The target was Replication factor A from Halobacteriales.

Target sequence: MATQETPSFDDLEPVDNSTDDDYDSEWIELEPGESVVGEIRDLSPNCGKYDTTVIELARGIGDVVAMWSNGQIDNALDDNDLGEGDVVGIKHTEQTSVFTNEDGEEQEYDIWKVRELPAGGPE

Starting minibinder sequence: SEAERQEELRDAIEMYIQFAKAFAASLEKVKPGKVKNGKERIARDIEENMEILARFAELIAELLQ

Predicted complex (target, then binder):
Amino acid sequence: MATQETPSFDDLEPVDNSTDDDYDSEWIELEPGESVVGEIRDLSPNCGKYDTTVIELARGIGDVVAMWSNGQIDNALDDNDLGEGDVVGIKHTEQTSVFTNEDGEEQEYDIWKVRELPAGGPE
Amino acid sequence: SEAERQEELRDAIEMYIQFAKAFAASLEKVKPGKVKNGKERIARDIEENMEILARFAELIAELLQ
């Protein structure tokens, strides 16, 4: 039995505790210029075909969104020691840059930025 | 530097506004009757969001001084 009975399981059974979060959750994809702000509720590494981290962010009431990380986001989280419980903003900017791949070809990539809401306003 | 402070201020305001809008929008979607212990979970989420908003407001106030 699979699957995405996650969405509302239905109600045909007596109520008991779902270990699924009872809140709505949804996948998001940030287009260039878009951002999301929320508290990191989970980082699930090694997901999908490319072993990518899934980031879950809580924002609003009962609103947890999931998104794919990438190398820029992973580096920013690691460099700043950010993880579960931290409030971050993640932005897919409209800027691009280039790199030379293993075949010697230049490839363009989008720039992502991560910002944090500091807990104590450190100097 | 003043330029760095202005950029941080702009970023903090944008994050504050985006978070506040998401909070307000989610209030219109609250479905406590479908959520087990929904009243308690809603209250917890409200408290957490209010705390985050207060932290943004404190940051903005500090950057304005």

All structures and outcomes described here were predicted by computation, and none was measured in an experiment.

The first design made the edit A12->Y in the binder's first helix, where alanine had no lasting contact with the target. It was predicted to strengthen binding and became the baseline. The tyrosine lay against target R115 and L117 and hydrogen-bonded to the backbone of E116, apparently spanning a gap that a methyl group could not.

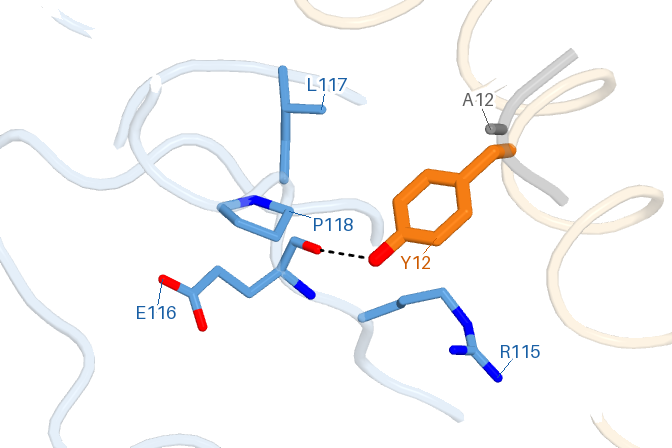
A12->Y beside target R115, E116, L117 and P118, with the old side chain gray, the new one orange and target residues blue. Each close-up shows one of several predicted models, with close polar atoms joined by dashes; the text goes by what most predictions agree on, which may be fewer bonds.

Y12->I was then paired with D45->E, replacing that tyrosine and a second-helix aspartate that touched target I61 and hydrogen-bonded to Y23 and the G62 backbone. Predicted binding was essentially unchanged, and the baseline stood. Isoleucine only grazed target E116, while glutamate kept the I61 and G62 contacts but lost the bond to Y23. The edits may have been individually neutral or may have offset each other.

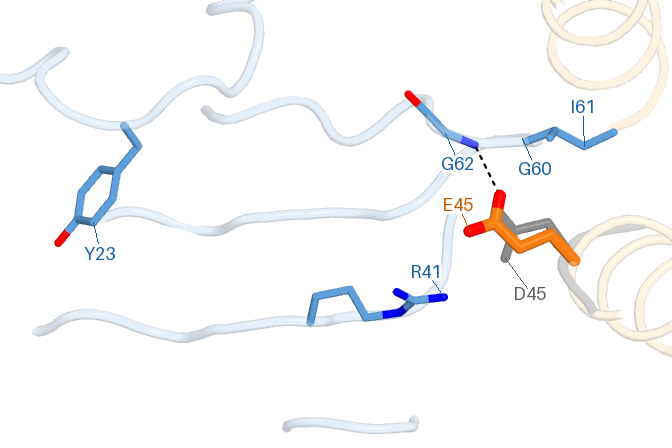
D45->E near target Y23, I61 and G62.

F19->Y and F56->H altered two binder phenylalanines that met target V37, the former also touching R59 and the latter L117. The pair was predicted to weaken binding and was dropped. Tyrosine retained only target V37, and histidine only L117. More polar rings probably suited this largely hydrophobic patch less well, though the design did not separate their effects.

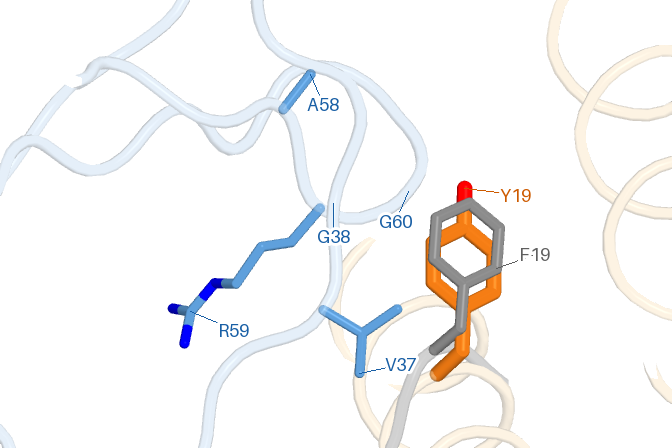
F19->Y near target V37, R59 and G60.

Another design combined D45->E with L59->V, changing the aspartate at target Y23, I61 and G62 and a second-helix leucine that brushed L117 and P118. Together they were predicted to strengthen binding, and both entered the baseline. Glutamate again gave up the bond to target Y23, and valine made the same faint contacts as leucine. Binder R55 gained a hydrogen bond to the target A119 backbone, suggesting a small resettling of the helix that could be credited to neither edit alone.

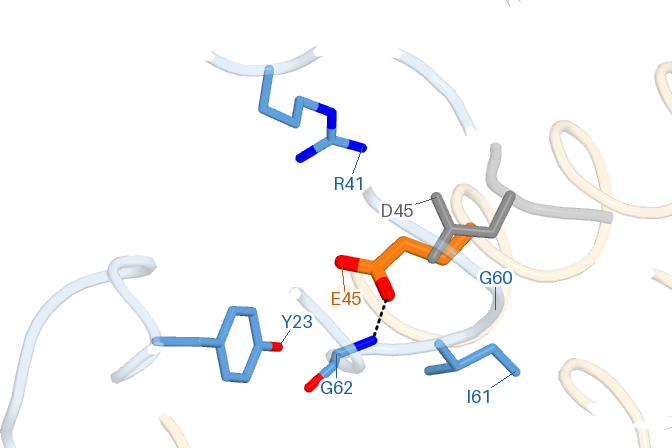
D45->E with target Y23, R41, G60, I61 and G62.

P32->E replaced a proline at the end of the first helix that had no steady partner on the target. The edit was predicted to strengthen binding and was kept. Glutamate also stayed clear of the target, while binder F56 gained target V87, binder Y12 lost target L117, and the R41 residues of the two chains drew close despite their like charges. These mixed shifts did not explain the result, although removing proline may have relaxed the helix end.

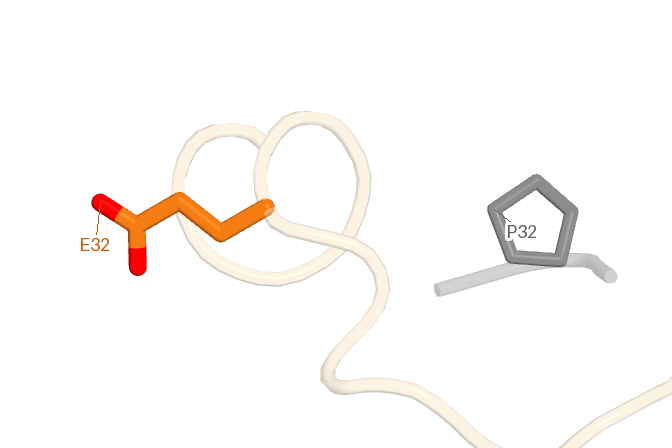
P32->E, with the old binder laid onto the new pose and no target residue near enough to draw.

Y12->W came with N37->F. The tyrosine now touched target R115 and P118 and bonded to the E116 backbone, and the asparagine, in the binder's loop, skimmed target D21, Y23 and G62. This design was predicted to weaken binding greatly and was set aside. Tryptophan covered target E116, L117 and P118 but left R115, phenylalanine settled against Y23 and G62, and binder I42 lost target I61. One or both rings may have been too bulky for their sites.

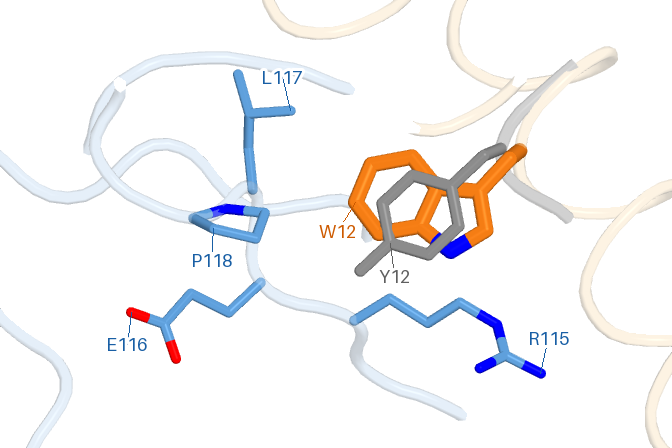
Y12->W beside target R115, E116, L117 and P118.

N37->A shortened the same loop asparagine, with its slight contacts to target D21, Y23 and G62. Binding was predicted to strengthen, and alanine joined the baseline. It rested against target Y23, and binder F19 regained target R59, although binder I42 again lost target I61. A small nonpolar side chain probably let the loop sit close to the tyrosine ring.

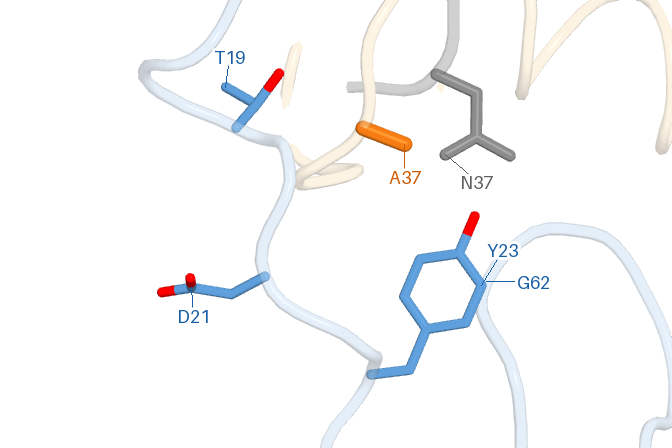
N37->A near target T19, D21, Y23 and G62.

In the second helix, F56->M replaced a ring that lay across target V37, V87 and L117. The edit was predicted to weaken binding, so phenylalanine stayed. Methionine reached only target L117, as histidine had. Hydrophobic character alone seemed insufficient here, with a broad nonpolar ring better able to cover the valines too.

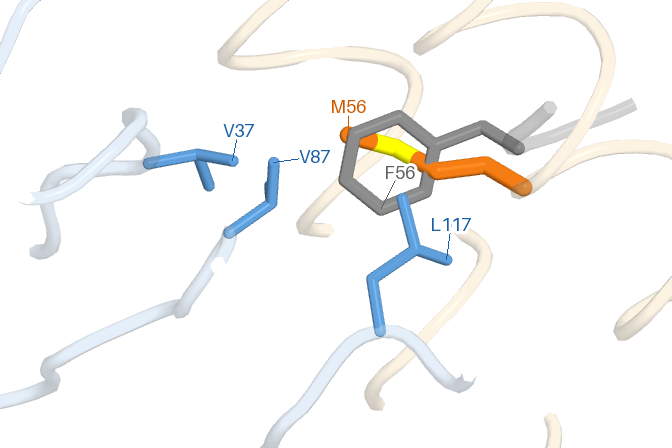
F56->M beside target V37, V87 and L117.

E8->L and K36->P changed a first-helix glutamate lying against target R115 and a loop lysine at the edge of Y23. The prediction showed little difference in binding, and neither was retained. Leucine preserved the contact with target R115, which suggested that charge was dispensable at binder position 8. Proline and binder V35 both met target Y23, but losses at G60 and V87 may have cancelled any benefit.

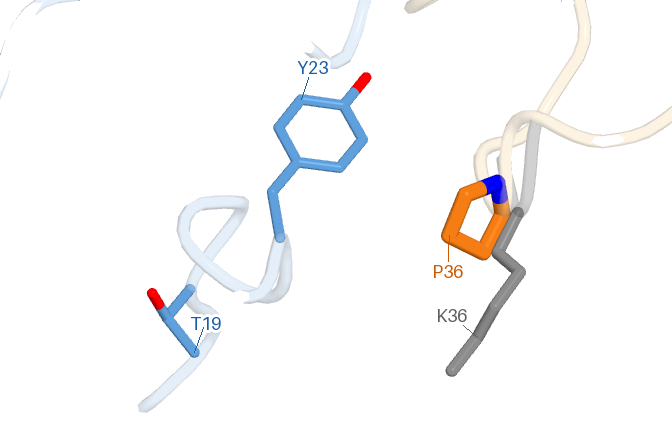
K36->P near target T19 and Y23.

E7->D and D11->Y altered two acidic residues of the first helix. Both had formed salt bridges with target K113, and binder D11 had also paired with target R115. A large weakening of binding was predicted, and the design was discarded. The shorter aspartate at position 7 lost contact, while tyrosine lay against target K91, K113 and R115 without offering a countercharge. The lost salt bridges were the likely cause, though each edit's share was unknown.

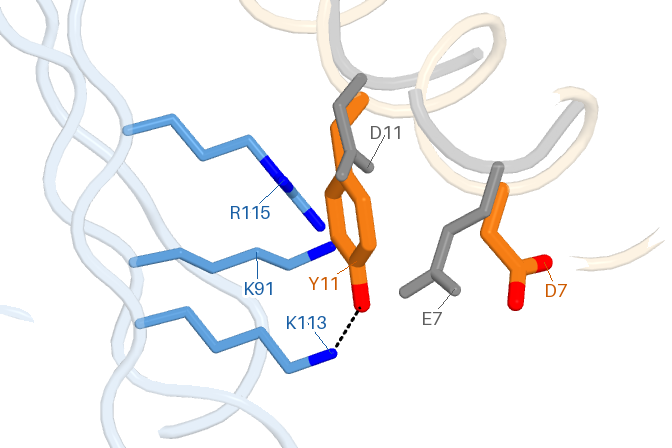
D11->Y and E7->D with target K91, K113 and R115.

S26->W replaced a first-helix serine that nestled against target G60 and I61 and hydrogen-bonded to the I61 backbone. It was predicted to weaken binding sharply and was not adopted. Tryptophan still touched target I61 but lost G60 and the hydrogen bond, and neighboring binder L27 came away from I61. The large ring probably held the helix off a target loop that serine could approach closely.

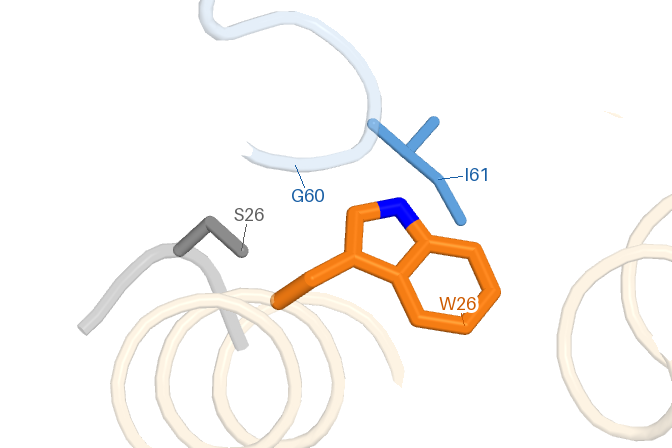
S26->W beside target G60 and I61.

E40->R and R41->L lay side by side in the second helix. Binder E40 had no regular target contact, whereas binder R41 formed a salt bridge with target D22 and leaned on Y23. The combination was predicted to weaken binding, leaving the baseline in place. Neither new residue engaged the target. Losing the arginine's contacts may have contributed, but the cost could equally have come from leucine itself or the charge reversal at position 40.

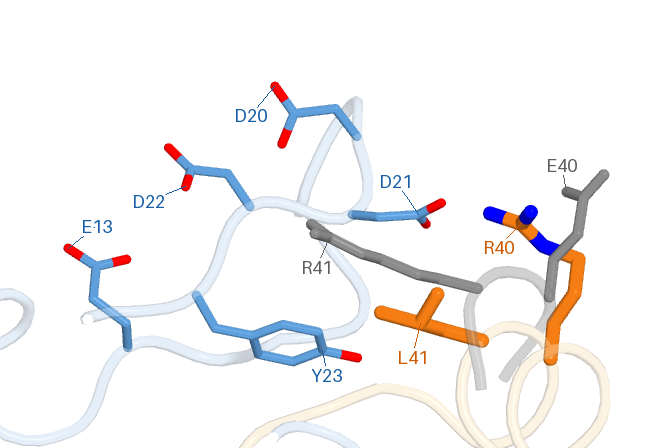
R41->L and E40->R near target D20, D21, D22 and Y23.

Q6->E was combined with E8->L, changing a first-helix glutamine away from the interface and the glutamate beside target R115. Binding was predicted to stay about the same, and the edits were left out. Position 6 remained out of contact and leucine again met target R115, consistent with a site that accepted either an acidic or a nonpolar side chain.

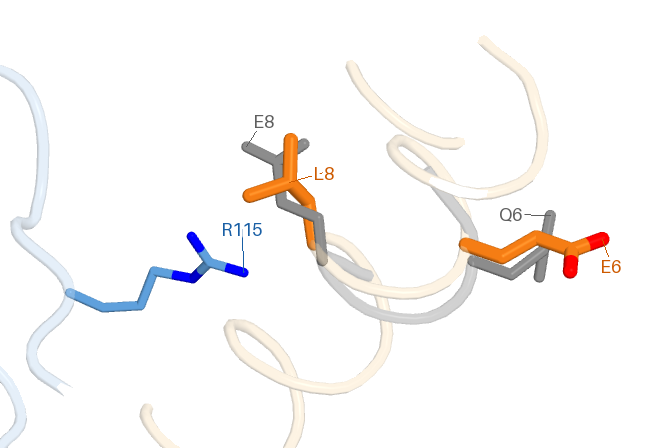
E8->L and Q6->E with target R115.

Q18->E and R41->E placed an acid in each helix. The glutamine had touched target V37 and bonded to the S35 backbone, and the arginine had engaged D22 and Y23. No appreciable change in binding was predicted, and the baseline was kept. Binder E18 lay against target S35 and V37 without the hydrogen bond, and binder E41 made no steady contact. The arginine's contacts therefore seemed dispensable, unless the edit at position 18 compensated.

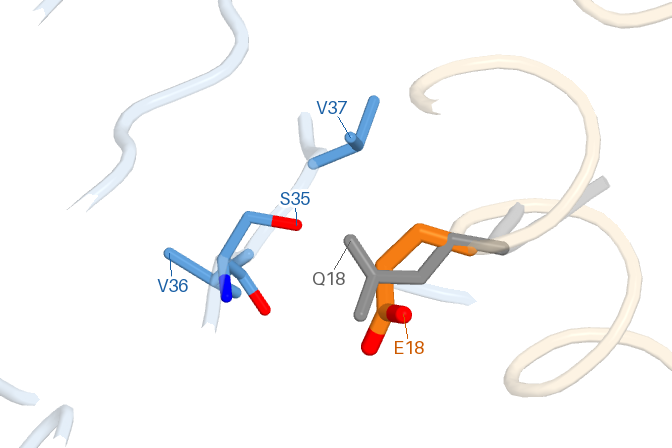
Q18->E beside target S35, V36 and V37.

In the binder's loop, V35->I enlarged a valine in glancing contact with target Y23, I61 and G62. Predicted binding hardly moved, and valine remained. Isoleucine merely brushed target Y23 and I61, so its extra carbon apparently found little to fill.

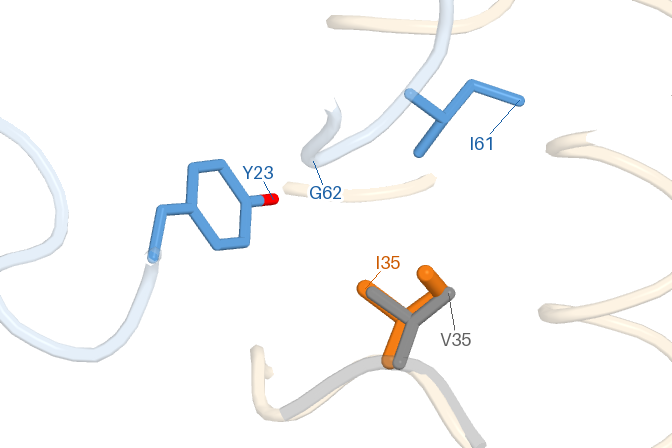
V35->I near target Y23, I61 and G62.

Y12->M and A22->N both fell in the first helix. The tyrosine had touched target R115, E116 and P118 and bonded to the E116 backbone, while the alanine met R59. The pair was predicted to strengthen binding and became the baseline. Methionine lay along target R115 and L117, and asparagine kept the contact with R59. Binder Q18 gained target V36 and a hydrogen bond to the V37 backbone, although binder F19 lost target R59 and binder F56 lost target V37. The helix may have seated better along the target strand, but neither edit was tested alone.

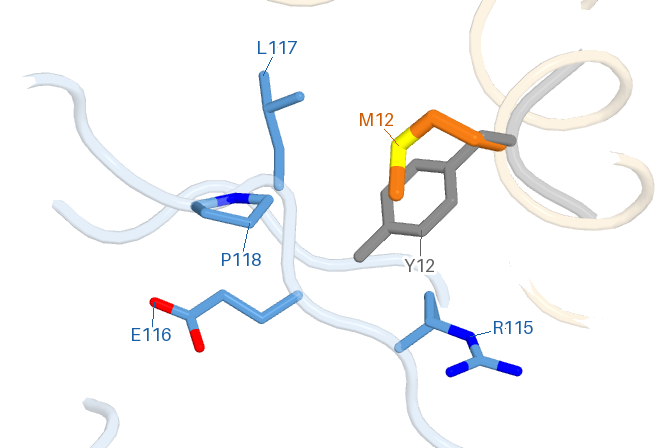
Y12->M beside target R115, E116, L117 and P118.

F19->Y added a hydroxyl to a first-helix ring that now touched only target V37. It was predicted to leave binding much as it was and was not carried forward. Tyrosine made the same contact, suggesting that either ring served. This pointed to F56->H as the likelier cost in the earlier pairing, although the baseline had since changed.

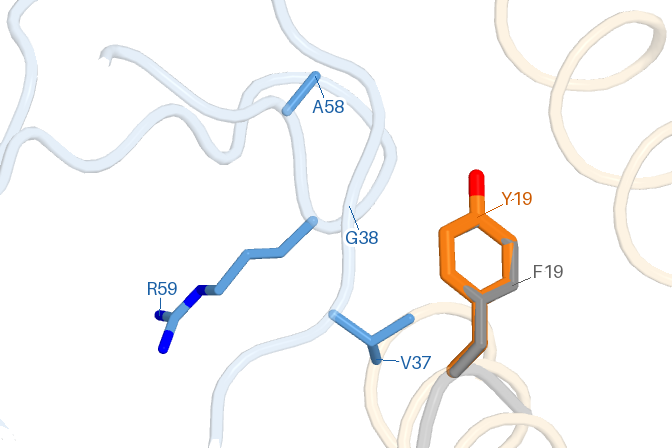
F19->Y with target V37, G38, A58 and R59.

The best design overall differed from the start by A12->M, A22->N, P32->E, N37->A, D45->E and L59->V. It was predicted to bind far more strongly than the starting design, and its interface was modelled with confidence.

Its sequence was: SEAERQEELRDMIEMYIQFAKNFAASLEKVKEGKVKAGKERIAREIEENMEILARFAEVIAELLQ

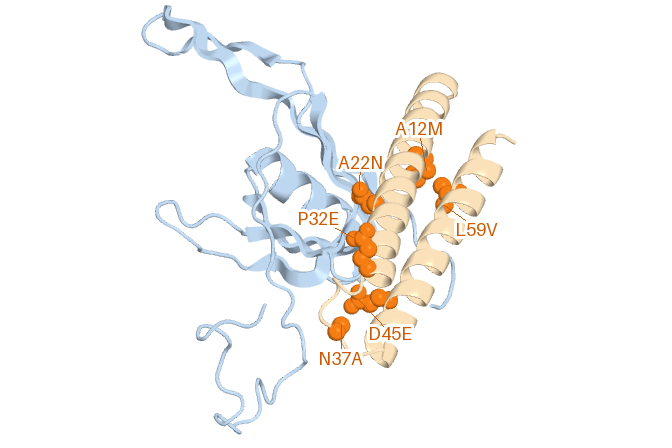
The whole final complex, with the target pale blue, the binder pale orange and side chains that differ from the start as orange spheres.

The predictions favored a binder that met the target's basic patch with acids, with binder E7, D11 and E14 forming salt bridges among target K91, K113 and R115. Beside this patch they favored nonpolar cover for target V37, V87 and L117, supplied by binder M12, M15, F19, I52, F56 and V59. Position 56 did best with phenylalanine, position 19 accepted phenylalanine or tyrosine, and position 12 did well with tyrosine or, alongside N22, methionine, both long enough to reach target R115. Binder Q18, E45 and R55 added hydrogen bonds to the target backbone.

At the target's loops, the predictions favored small residues: serine at binder position 26 against target G60 and I61, and alanine at binder position 37 against target Y23. The hydrophobic binder residues F23, L27, V30 and I46 surrounded target I61, and away from the interface glutamate was preferred to proline at binder position 32. The clearest edits to avoid were tryptophan at binder position 26 and methionine at 56. Paired edits also cautioned against disrupting the acids at 7 and 11, combining tryptophan at 12 with phenylalanine at 37, placing histidine at 56, and combining arginine at 40 with leucine at 41.